# Shaping an antibody Fv against an Ig-like domain

A glycine ends the target chain, just beyond a helix, offering a binder backbone atoms but no side chain. The target is an Ig-like domain-containing protein, and the binder is an antibody Fv. All structures here are computed rather than measured, so read every effect on binding as a prediction.

Target sequence: MSFTITQNVKKVVSYPEFGASNDIVTEDVIVTYSASRVVSLDASGAAQVIFDVSVDGAKTIGTYVYSFEYSGTGSPIEEAERSLGNALAG

Starting design: VH: EVQLVESGPGLVQPSQSLSITCTVSGFSLTGAAIHWVRQSPGKGLEWLGVIRLLVEPNYNAAFISRLSITKDNSKSQVFFKMNSLQPNDTAVYYCDRIDWGEGAIAYWGQGTLVTVSA VL: DVLMTQSPLSLPVSLGDQASISCRSSQTIVGADGHTYLEWYLQKPGQSPKLLIYKVSNRAYGVPDRFSGSGSGTDFTLKISRVEAEDLGVYYCFQRAFPPSTFGGGTKLEIK

This is the structural model for those sequences.
């Protein structure tokens, strides 16, 4: 499952042949979060779910480990996706 | 039951700071974005800013020099602070949240009136 | 800032009438994800605003089907097919595509 939002993120341009880079700037980009798996879930309800993170225009996939309090019922992955979507885009 | 409640000072003197606390219940603040809006006779409804996960709060540029939004997830509280108040800052101040689940539900506090004496 | 202009300012109706409220944005309000972020709120006397419509035409949870939203580009409309007494209040359009998010000036729906 996944969701897509616009986020203001940091960007840097580098020139590897010279070991040089521009200043960090910010840019609004389309970011897609896709829940991958439950990393941990303990008896208290503390949960971690890892998301694959795709930035529009970027060639590699990032990750984000989202920590939240699981309700105790239903899919932890679906709950994490809804909770993270509300926290980032709501 | 989802609930947001604003608690503020009521009356503020000119040039002083305003502090409002939004206390939430029925959901985890960690998994929510909390918006602030005010409503005044002269300006109507104005969006002031939002505190989200991962990123710095996003502020309306008209207020960014004097506005700070912070939170304490463990207390289920969001804190709104605005400096240098003037009489035209008199308004009802709201915190609000949208749950984008299967359809949208907006949850607004009842609002707190803040009066800046002339 | 995106200016949201509503008309009319006041809309007197009889119960059972159709009502139509217009909202115009000073620019398109399409986010980078391609969605148009136009919402409609109703504020009843003494209450906080309540979400009716999101993304132009989707009814929020629990909103009766007599409310419908439409529009594209910069031109948006809220329609109420049969006005009931509980529909009285001030209607606001709102864009959240471009910060600062902005509200229209409001349209008061009232019984004549």
């Amino acid at each position: 499952m996944s969701f897509t939002i616009t986020q203001n993120v940091k960007k840097v341009v580098s020139y590897p042949e010279f070991g040089a880079s521009n200043d960090i700037v910010t840019e609004d980009v389309i970011v897609t979060y896709s829940a991958s798996r439950v990393v941990s879930l303990d008896a208290s309800g503390a949960a971690q779910v890892i998301f694959d993170v795709s930035v529009d225009g970027a060639k590699t996939i990032g990750t984000y480990v989202y920590s939240f309090e699981y309700s105790g019922t239903g899919s932890p992955i679906e709950e994490a996706e809804r909770s993270l979507g509300n926290a980032l885009a709501g | 039951e989802v609930q947001l409640v604003e608690s503020g000072p009521g009356l503020v003197q000119p040039s002083q700071s305003l502090s409002i606390t939004c206390t939430v219940s029925g959901f985890s603040l960690t998994g929510a974005a909390i918006h602030w809006v005010r409503q005044s006779p002269g300006k109507g409804l104005e969006w002031l800013g939002v505190i989200r996960l991962l990123v710095e709060p996003n502020y309306n540029a008209a207020f960014i020099s004097r506005l700070s939004i912070t939170k304490d997830n463990s207390k289920s509280q969001v804190f709104f602070k605005m400096n240098s108040l003037q009489p035209n800052d008199t308004a009802v101040y709201y915190c609000d949240r949208i749950d984008w689940g299967e359809g949208a539900i907006a949850y607004w506090g009842q609002g707190t009136l803040v009066t800046v004496s002339a | 800032d995106v200016l949201m202009t509503q008309s009319p300012l006041s809309l007197p109706v009889s119960l059972g009438d159709q009502a139509s409220i217009s909202c115009r944005s000073s620019q398109t309000i399409v986010g980078a994800d391609g969605h148009t972020y136009l919402e409609w709120y109703l504020q009843k006397p003494g209450q906080s605003p309540k979400l009716l419509i999101y993304k132009v035409s989707n009814r929020a949870y629990g909103v009766p089907d007599r409310f419908s939203g439409s529009g594209s580009g910069t031109d948006f409309t809220l329609k109420i097919s049969r006005v009931e007494a509980e529909d009285l209040g001030v209607y606001y359009c709102f864009q959240r595509a471009f910060p600062p998010s902005t509200f229209g000036g409001g349209t008061k729906l009232e019984i004549k």

Numbering is sequential along each chain. Binder residues carry VH or VL, and all others belong to the target.

At the start, VH His35 and VH Arg52 hydrogen-bond to the backbone of the terminal Gly90. VH Leu53 and VH Leu54 cover a patch formed by Tyr64, Tyr66, Ala87 and Leu88, while VL Ala32 rests against Thr6 and Ile30. Each trial modifies the running best, and its substitutions are kept only if the prediction improves.

## Trial 1

VH A33R + VL D33V gives a far worse predicted binder. VH Ala33 lies against Gly90 and shares a backbone hydrogen bond with Asn86, whereas VL Asp33 only grazes Thr4. The variant has no reliable pose. Arginine may crowd the helix end, but the two effects cannot be separated.

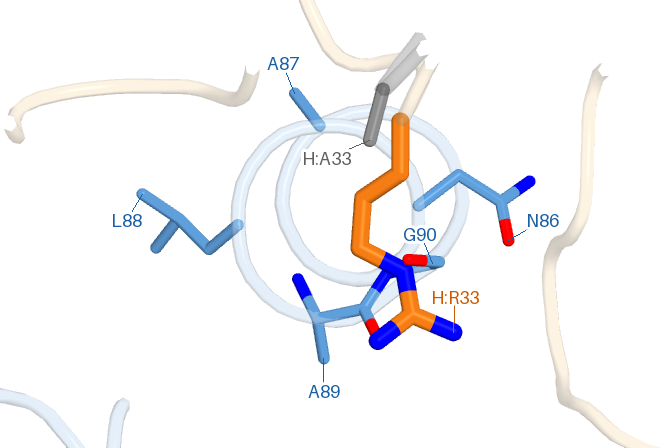
VH A33R is overlaid on the earlier pose, with the old side chain gray, the new one orange and target Asn86 through Gly90 blue. Throughout, dashed lines are the polar contacts of just the one model drawn; the text goes by what most predictions agree on, which may be fewer bonds.

## Trial 2

Predicted affinity for the VH L53W + VH D99R variant falls sharply. VH Leu53 nestles against Tyr66, Ala87 and Leu88, and VH Asp99 hydrogen-bonds to Asn86. Both replacements are bulkier and one reverses a charge, so either could explain why no convincing complex emerges.

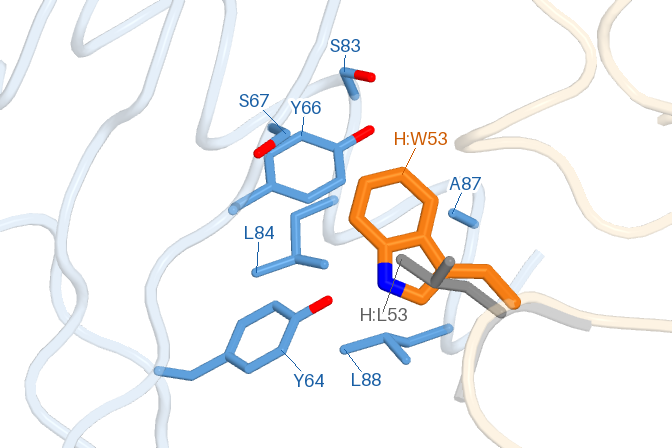
VH L53W is overlaid on the earlier pose near Tyr64, Tyr66, Ala87 and Leu88.

## Trial 3

According to the structural model, VH A32M greatly decreases binding. The alanine only brushes Asn86 and Ala87, yet with methionine the binder cannot be placed with confidence. A light contact need not mean spare room, and the longer side chain probably does not fit.

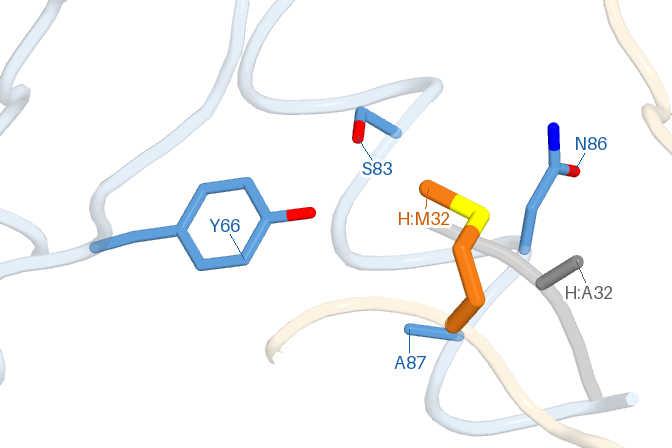
VH A32M is shown with Tyr66, Ser83, Asn86 and Ala87.

## Trial 4

Carrying VH G101Q, the binder is expected to attach much less firmly. The glycine makes only slight contact with Arg82, and the variant's pose is uncertain. CDR-H3 may need glycine's small size or backbone freedom here.

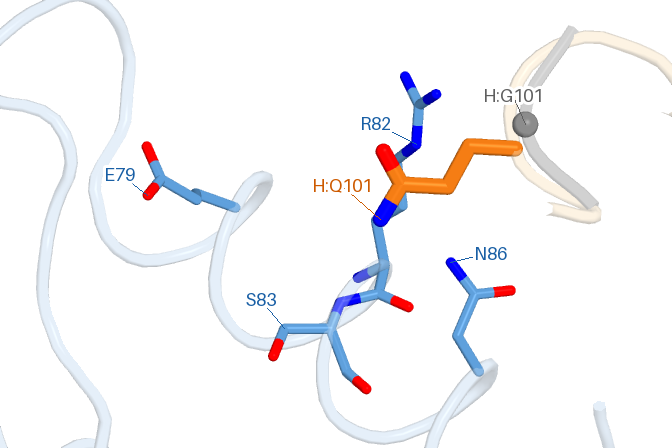
VH G101Q is overlaid on the earlier pose near Glu79, Arg82, Ser83 and Asn86.

## Trial 5

The prediction for VH R52H + VH R97Y is much poorer binding. VH Arg52 hydrogen-bonds to the backbone of Leu88, Ala89 and Gly90, while VH Arg97 scarcely meets Asn86. No dependable pose remains. Arginine suits the exposed carbonyls at a helix end, and histidine probably lacks the reach and charge, although the tyrosine may also contribute.

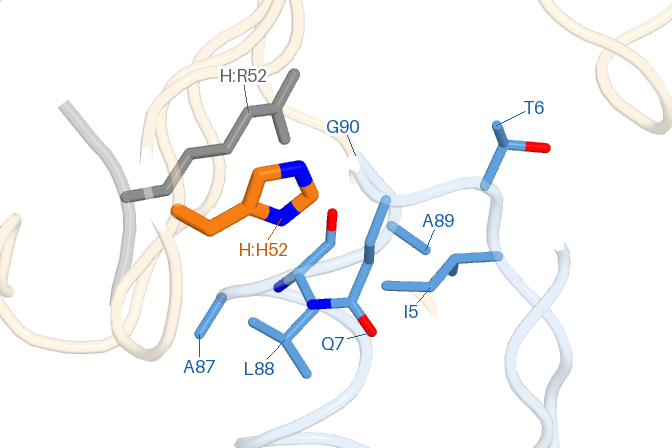
VH R52H is shown with Ile5 through Gln7 and Ala87 through Gly90.

## Trial 6

VH L54M + VH W100L makes a far worse binder in the model. VH Leu54 sits against Tyr64 and Leu88, and the backbone of VH Trp100 hydrogen-bonds to Asn86. The variant finds no clear placement, suggesting that hydrophobic character alone is insufficient at one or both positions.

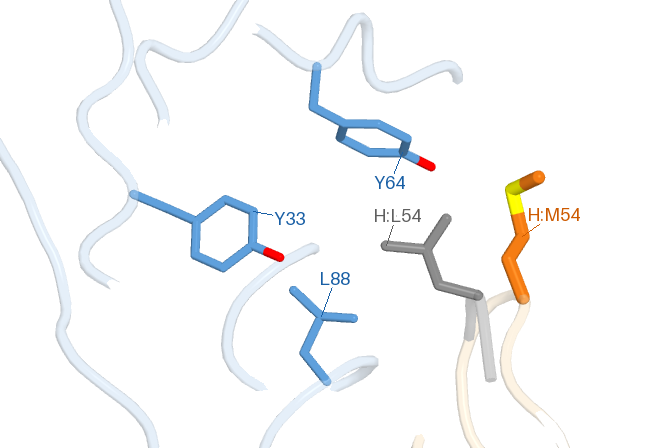
VH L54M is overlaid on the earlier pose near Tyr33, Tyr64 and Leu88.

## Trial 7

Predicted affinity for VH A33S + VH L54I drops steeply. Serine adds a hydroxyl where alanine meets Gly90, and isoleucine moves a branch toward the backbone where leucine meets Tyr64 and Leu88. Either might spoil a close fit, but there is no trustworthy pose to inspect.

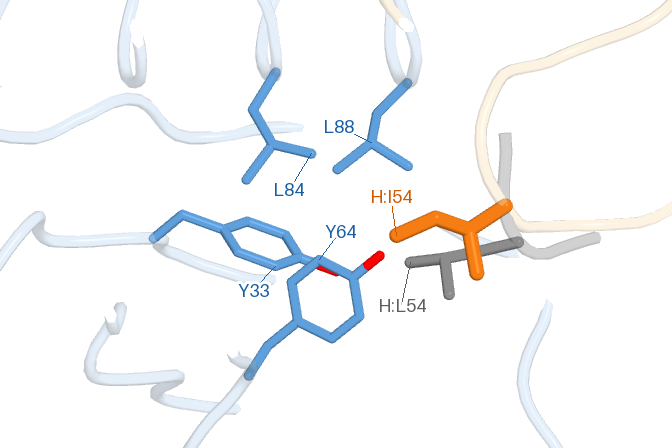
VH L54I is overlaid on the earlier pose near Tyr33, Tyr64, Leu84 and Leu88.

## Trial 8

In the model, VH G31S renders the binder stickier toward the target. Glycine only skims Tyr66, Ser83, Asn86 and Ala87, whereas serine hydrogen-bonds to Tyr66 and Ser83. A small polar side chain seems well matched to these hydroxyl-bearing neighbours. Elsewhere, VL Ala32 gains packing against Ile5. This variant becomes the running best.

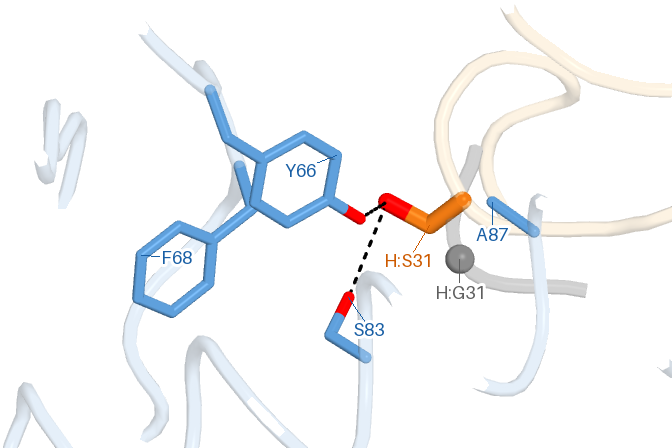
VH G31S is shown with Tyr66, Phe68, Ser83 and Ala87.

## Trial 9

According to the model, VH T30M leaves binding about the same. Threonine lightly touches Tyr66, Ser67 and Ala87, and methionine merely grazes Tyr66 and Ala87. The extra length appears to add no useful packing, and threonine stays.

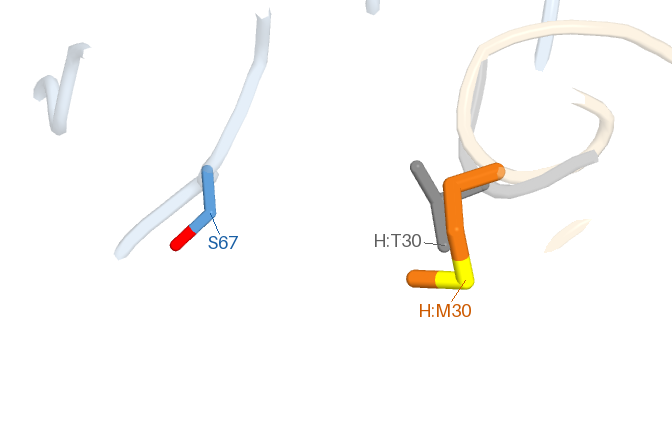
VH T30M is shown beside Ser67.

## Trial 10

With VH L54I + VH G101S, the binder is predicted to hold far less firmly. The leucine contacts Leu88 and the glycine brushes Arg82, but the variant cannot be positioned reliably. Both pairs containing VH L54I fare badly, which casts suspicion on isoleucine without isolating it.

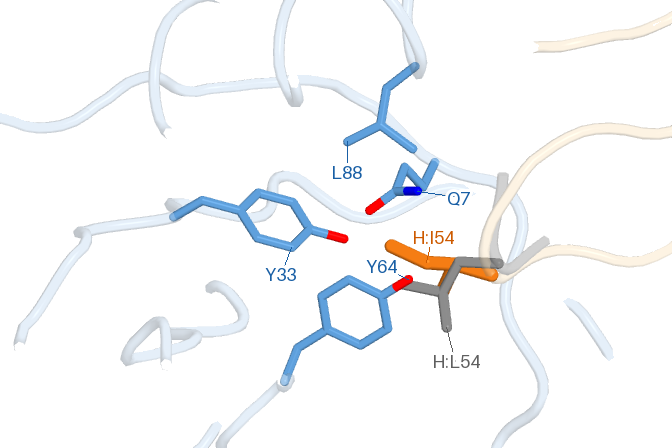
VH L54I is shown with Gln7, Tyr33, Tyr64 and Leu88.

## Trial 11

The computed verdict on VH R52F + VH L53D is much poorer binding. VH Arg52 bonds to the target's terminal backbone, and VH Leu53 lies against Tyr64, Tyr66, Ala87 and Leu88. No credible pose survives. Phenylalanine's side chain cannot donate hydrogen bonds, and aspartate brings charge to a largely nonpolar patch, so both are plausible causes.

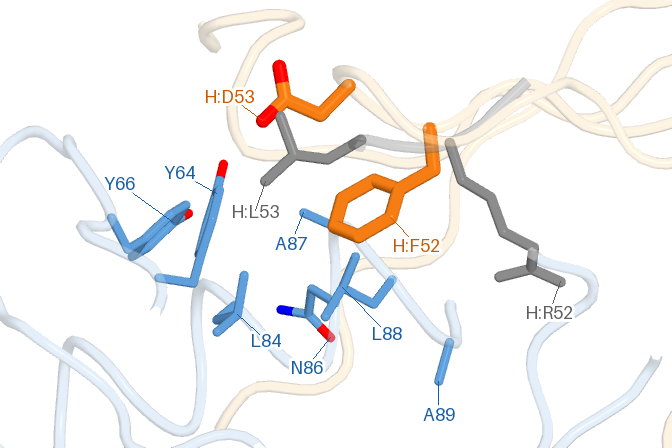
VH R52F + VH L53D is overlaid on the earlier pose near Tyr64, Tyr66 and Asn86 through Ala89.

## Trial 12

VH E56Y + VL R96K yields a far worse predicted binder. VH Glu56 makes marginal contact with Lys10, as VL Arg96 does with Gly90, and the variant's placement is unresolved. Losing a negative charge near Lys10 may matter, but such faint contacts do not explain so large an effect.

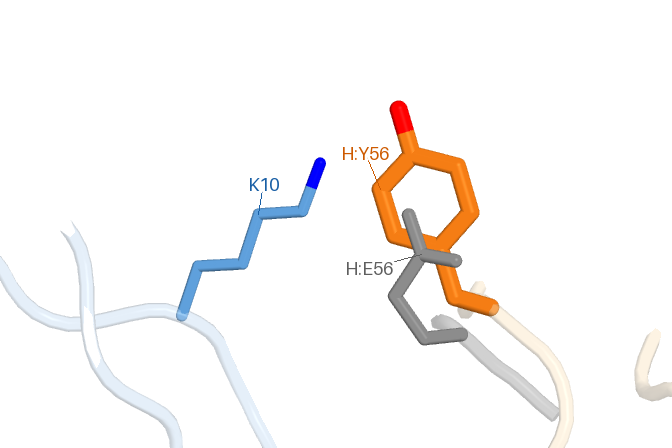
VH E56Y is overlaid on the earlier pose beside Lys10.

## Trial 13

Predicted affinity for VH I98V + VL A32G goes down. VH Ile98 presses against Gly90, whereas valine only grazes Asn86. VL Ala32 rests on Ile5, whereas glycine keeps no lasting contact. Each substitution removes a carbon and some packing, so this trial alone cannot apportion the loss.

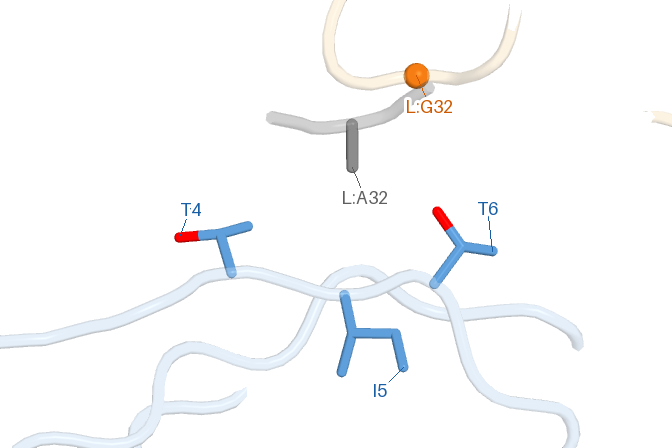
VL A32G is shown with Thr4, Ile5 and Thr6.

## Trial 14

VH L54A makes the modelled binder much less sticky. Leucine packs against Leu88, and with alanine no well-defined complex appears. This substitution stands alone, so it supports the inference that the position needs leucine's hydrophobic reach.

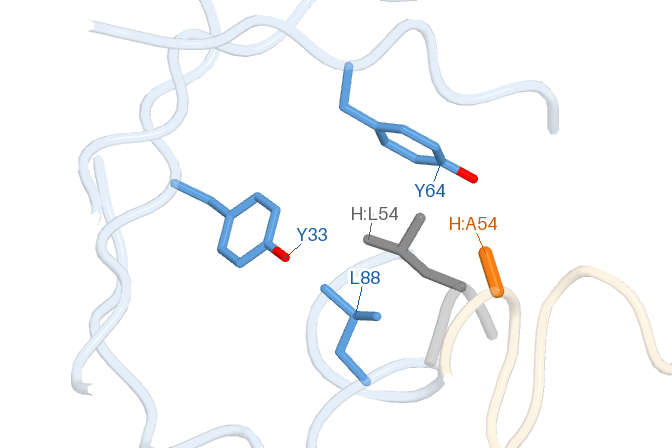
VH L54A is overlaid on the earlier pose near Tyr33, Tyr64 and Leu88.

## Trial 15

According to the model, VH I98V alone leaves binding essentially unaffected. Packing against Gly90 again gives way to a slight touch on Asn86. The loss in trial 13 therefore probably comes from VL A32G, alone or in combination. The running best keeps isoleucine.

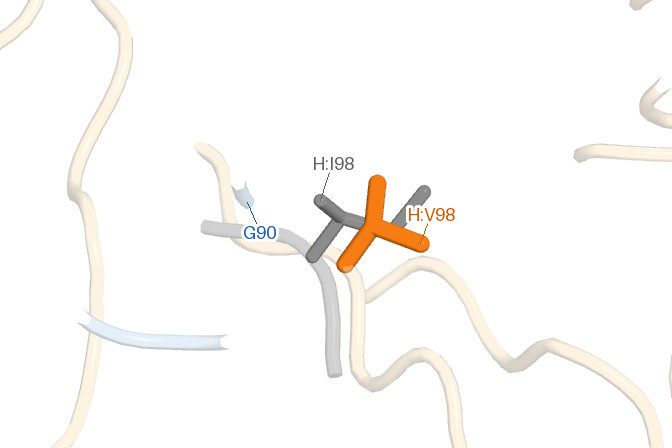
VH I98V is shown beside Gly90.

## Trial 16

Carrying VH A104G + VL A60L, the binder is expected to attach more firmly. Neither position makes steady target contact before or after, so the effect is presumably indirect, perhaps through a shift in CDR-H3. VH Trp100 gains packing against Phe3 and Ile5, VH Asp99 trades its hydrogen bond to Asn86 for packing, and VH Arg52 loses its bond to the Ala89 backbone. Both substitutions enter the running best, with their separate contributions unknown.

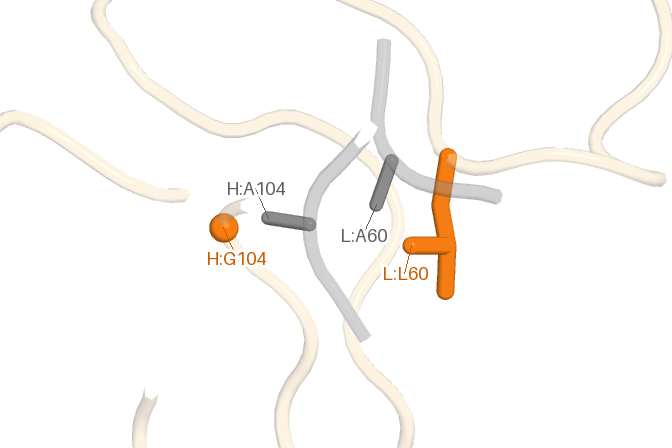
VH A104G + VL A60L is shown with no target residue close enough to draw.

## Trial 17

The prediction for VL A32S + VL P100S is improved binding. Where VL Ala32 rests on Ile5, serine hydrogen-bonds to the backbone of Thr4 and Thr6 and lies against Ile30. A small hydroxyl plausibly suits this exposed strand backbone. VL position 100 has no steady contact with either residue in place, but neighbouring VL Pro99 now meets Thr6 and Gln7, so either substitution may help.

Elsewhere, the VH Thr30 backbone gains a hydrogen bond to Tyr66, and VH Arg52 loses packing against Ala89. Both substitutions are kept.

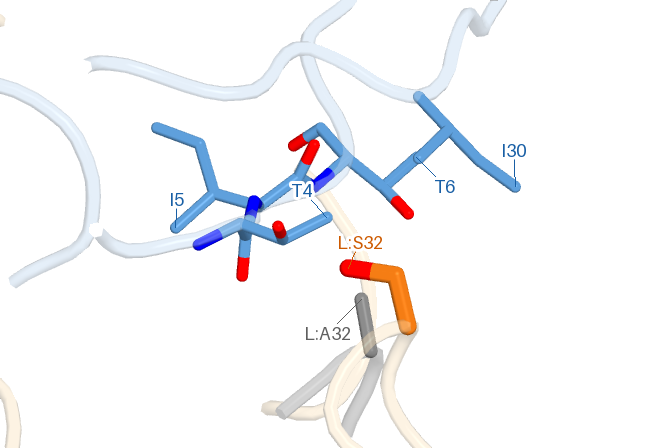
VL A32S is shown with Thr4, Ile5, Thr6 and Ile30.

## The resulting design

The overall best is the trial 17 variant, combining VH G31S + VH A104G + VL A32S + VL A60L + VL P100S. Its predicted binding is far better than the starting design's, and its interface is modelled with confidence.

Final design: VH: EVQLVESGPGLVQPSQSLSITCTVSGFSLTSAAIHWVRQSPGKGLEWLGVIRLLVEPNYNAAFISRLSITKDNSKSQVFFKMNSLQPNDTAVYYCDRIDWGEGGIAYWGQGTLVTVSA VL: DVLMTQSPLSLPVSLGDQASISCRSSQTIVGSDGHTYLEWYLQKPGQSPKLLIYKVSNRLYGVPDRFSGSGSGTDFTLKISRVEAEDLGVYYCFQRAFPSSTFGGGTKLEIK

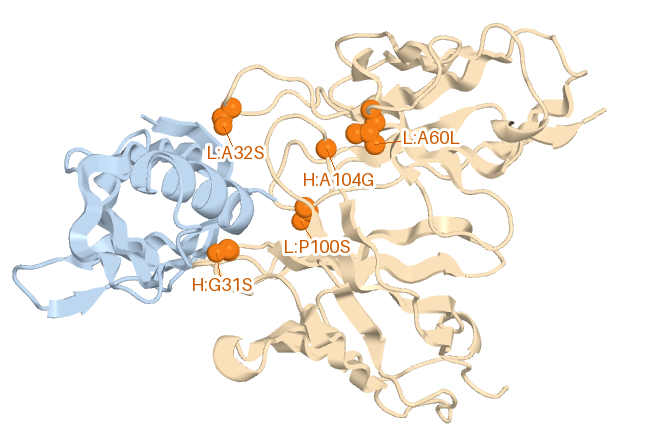
The whole final complex shows the target in pale blue, the binder in pale orange and the substituted side chains as orange spheres.

## What this target wants

The predictions favor a binder that grips the helix end with hydrogen bonds and covers the adjoining nonpolar patch. VH His35 and VH Arg52 supply polar partners for the Gly90 backbone, while leucines at VH 53 and 54 together cover Tyr64, Tyr66 and Leu88. The large aromatic VH Trp100 bridges Ile5 and the helix, VL Pro99 lies along Thr6 through Asn8, and acidic VH Glu56 forms a salt bridge with Lys10.

At the rim, the models favor small hydrogen-bonding side chains: serine at VH 31 and, together with VL P100S, at VL 32. They also favor VH A104G + VL A60L, away from the contact surface.

They disfavor bulk at VH Ala32 or VH Gly101, shortening VH Leu54, and probably glycine at VL 32. Paired substitutions also suggest caution about replacing VH Ala33, VH Arg52 or VH Leu53, though none is tested alone.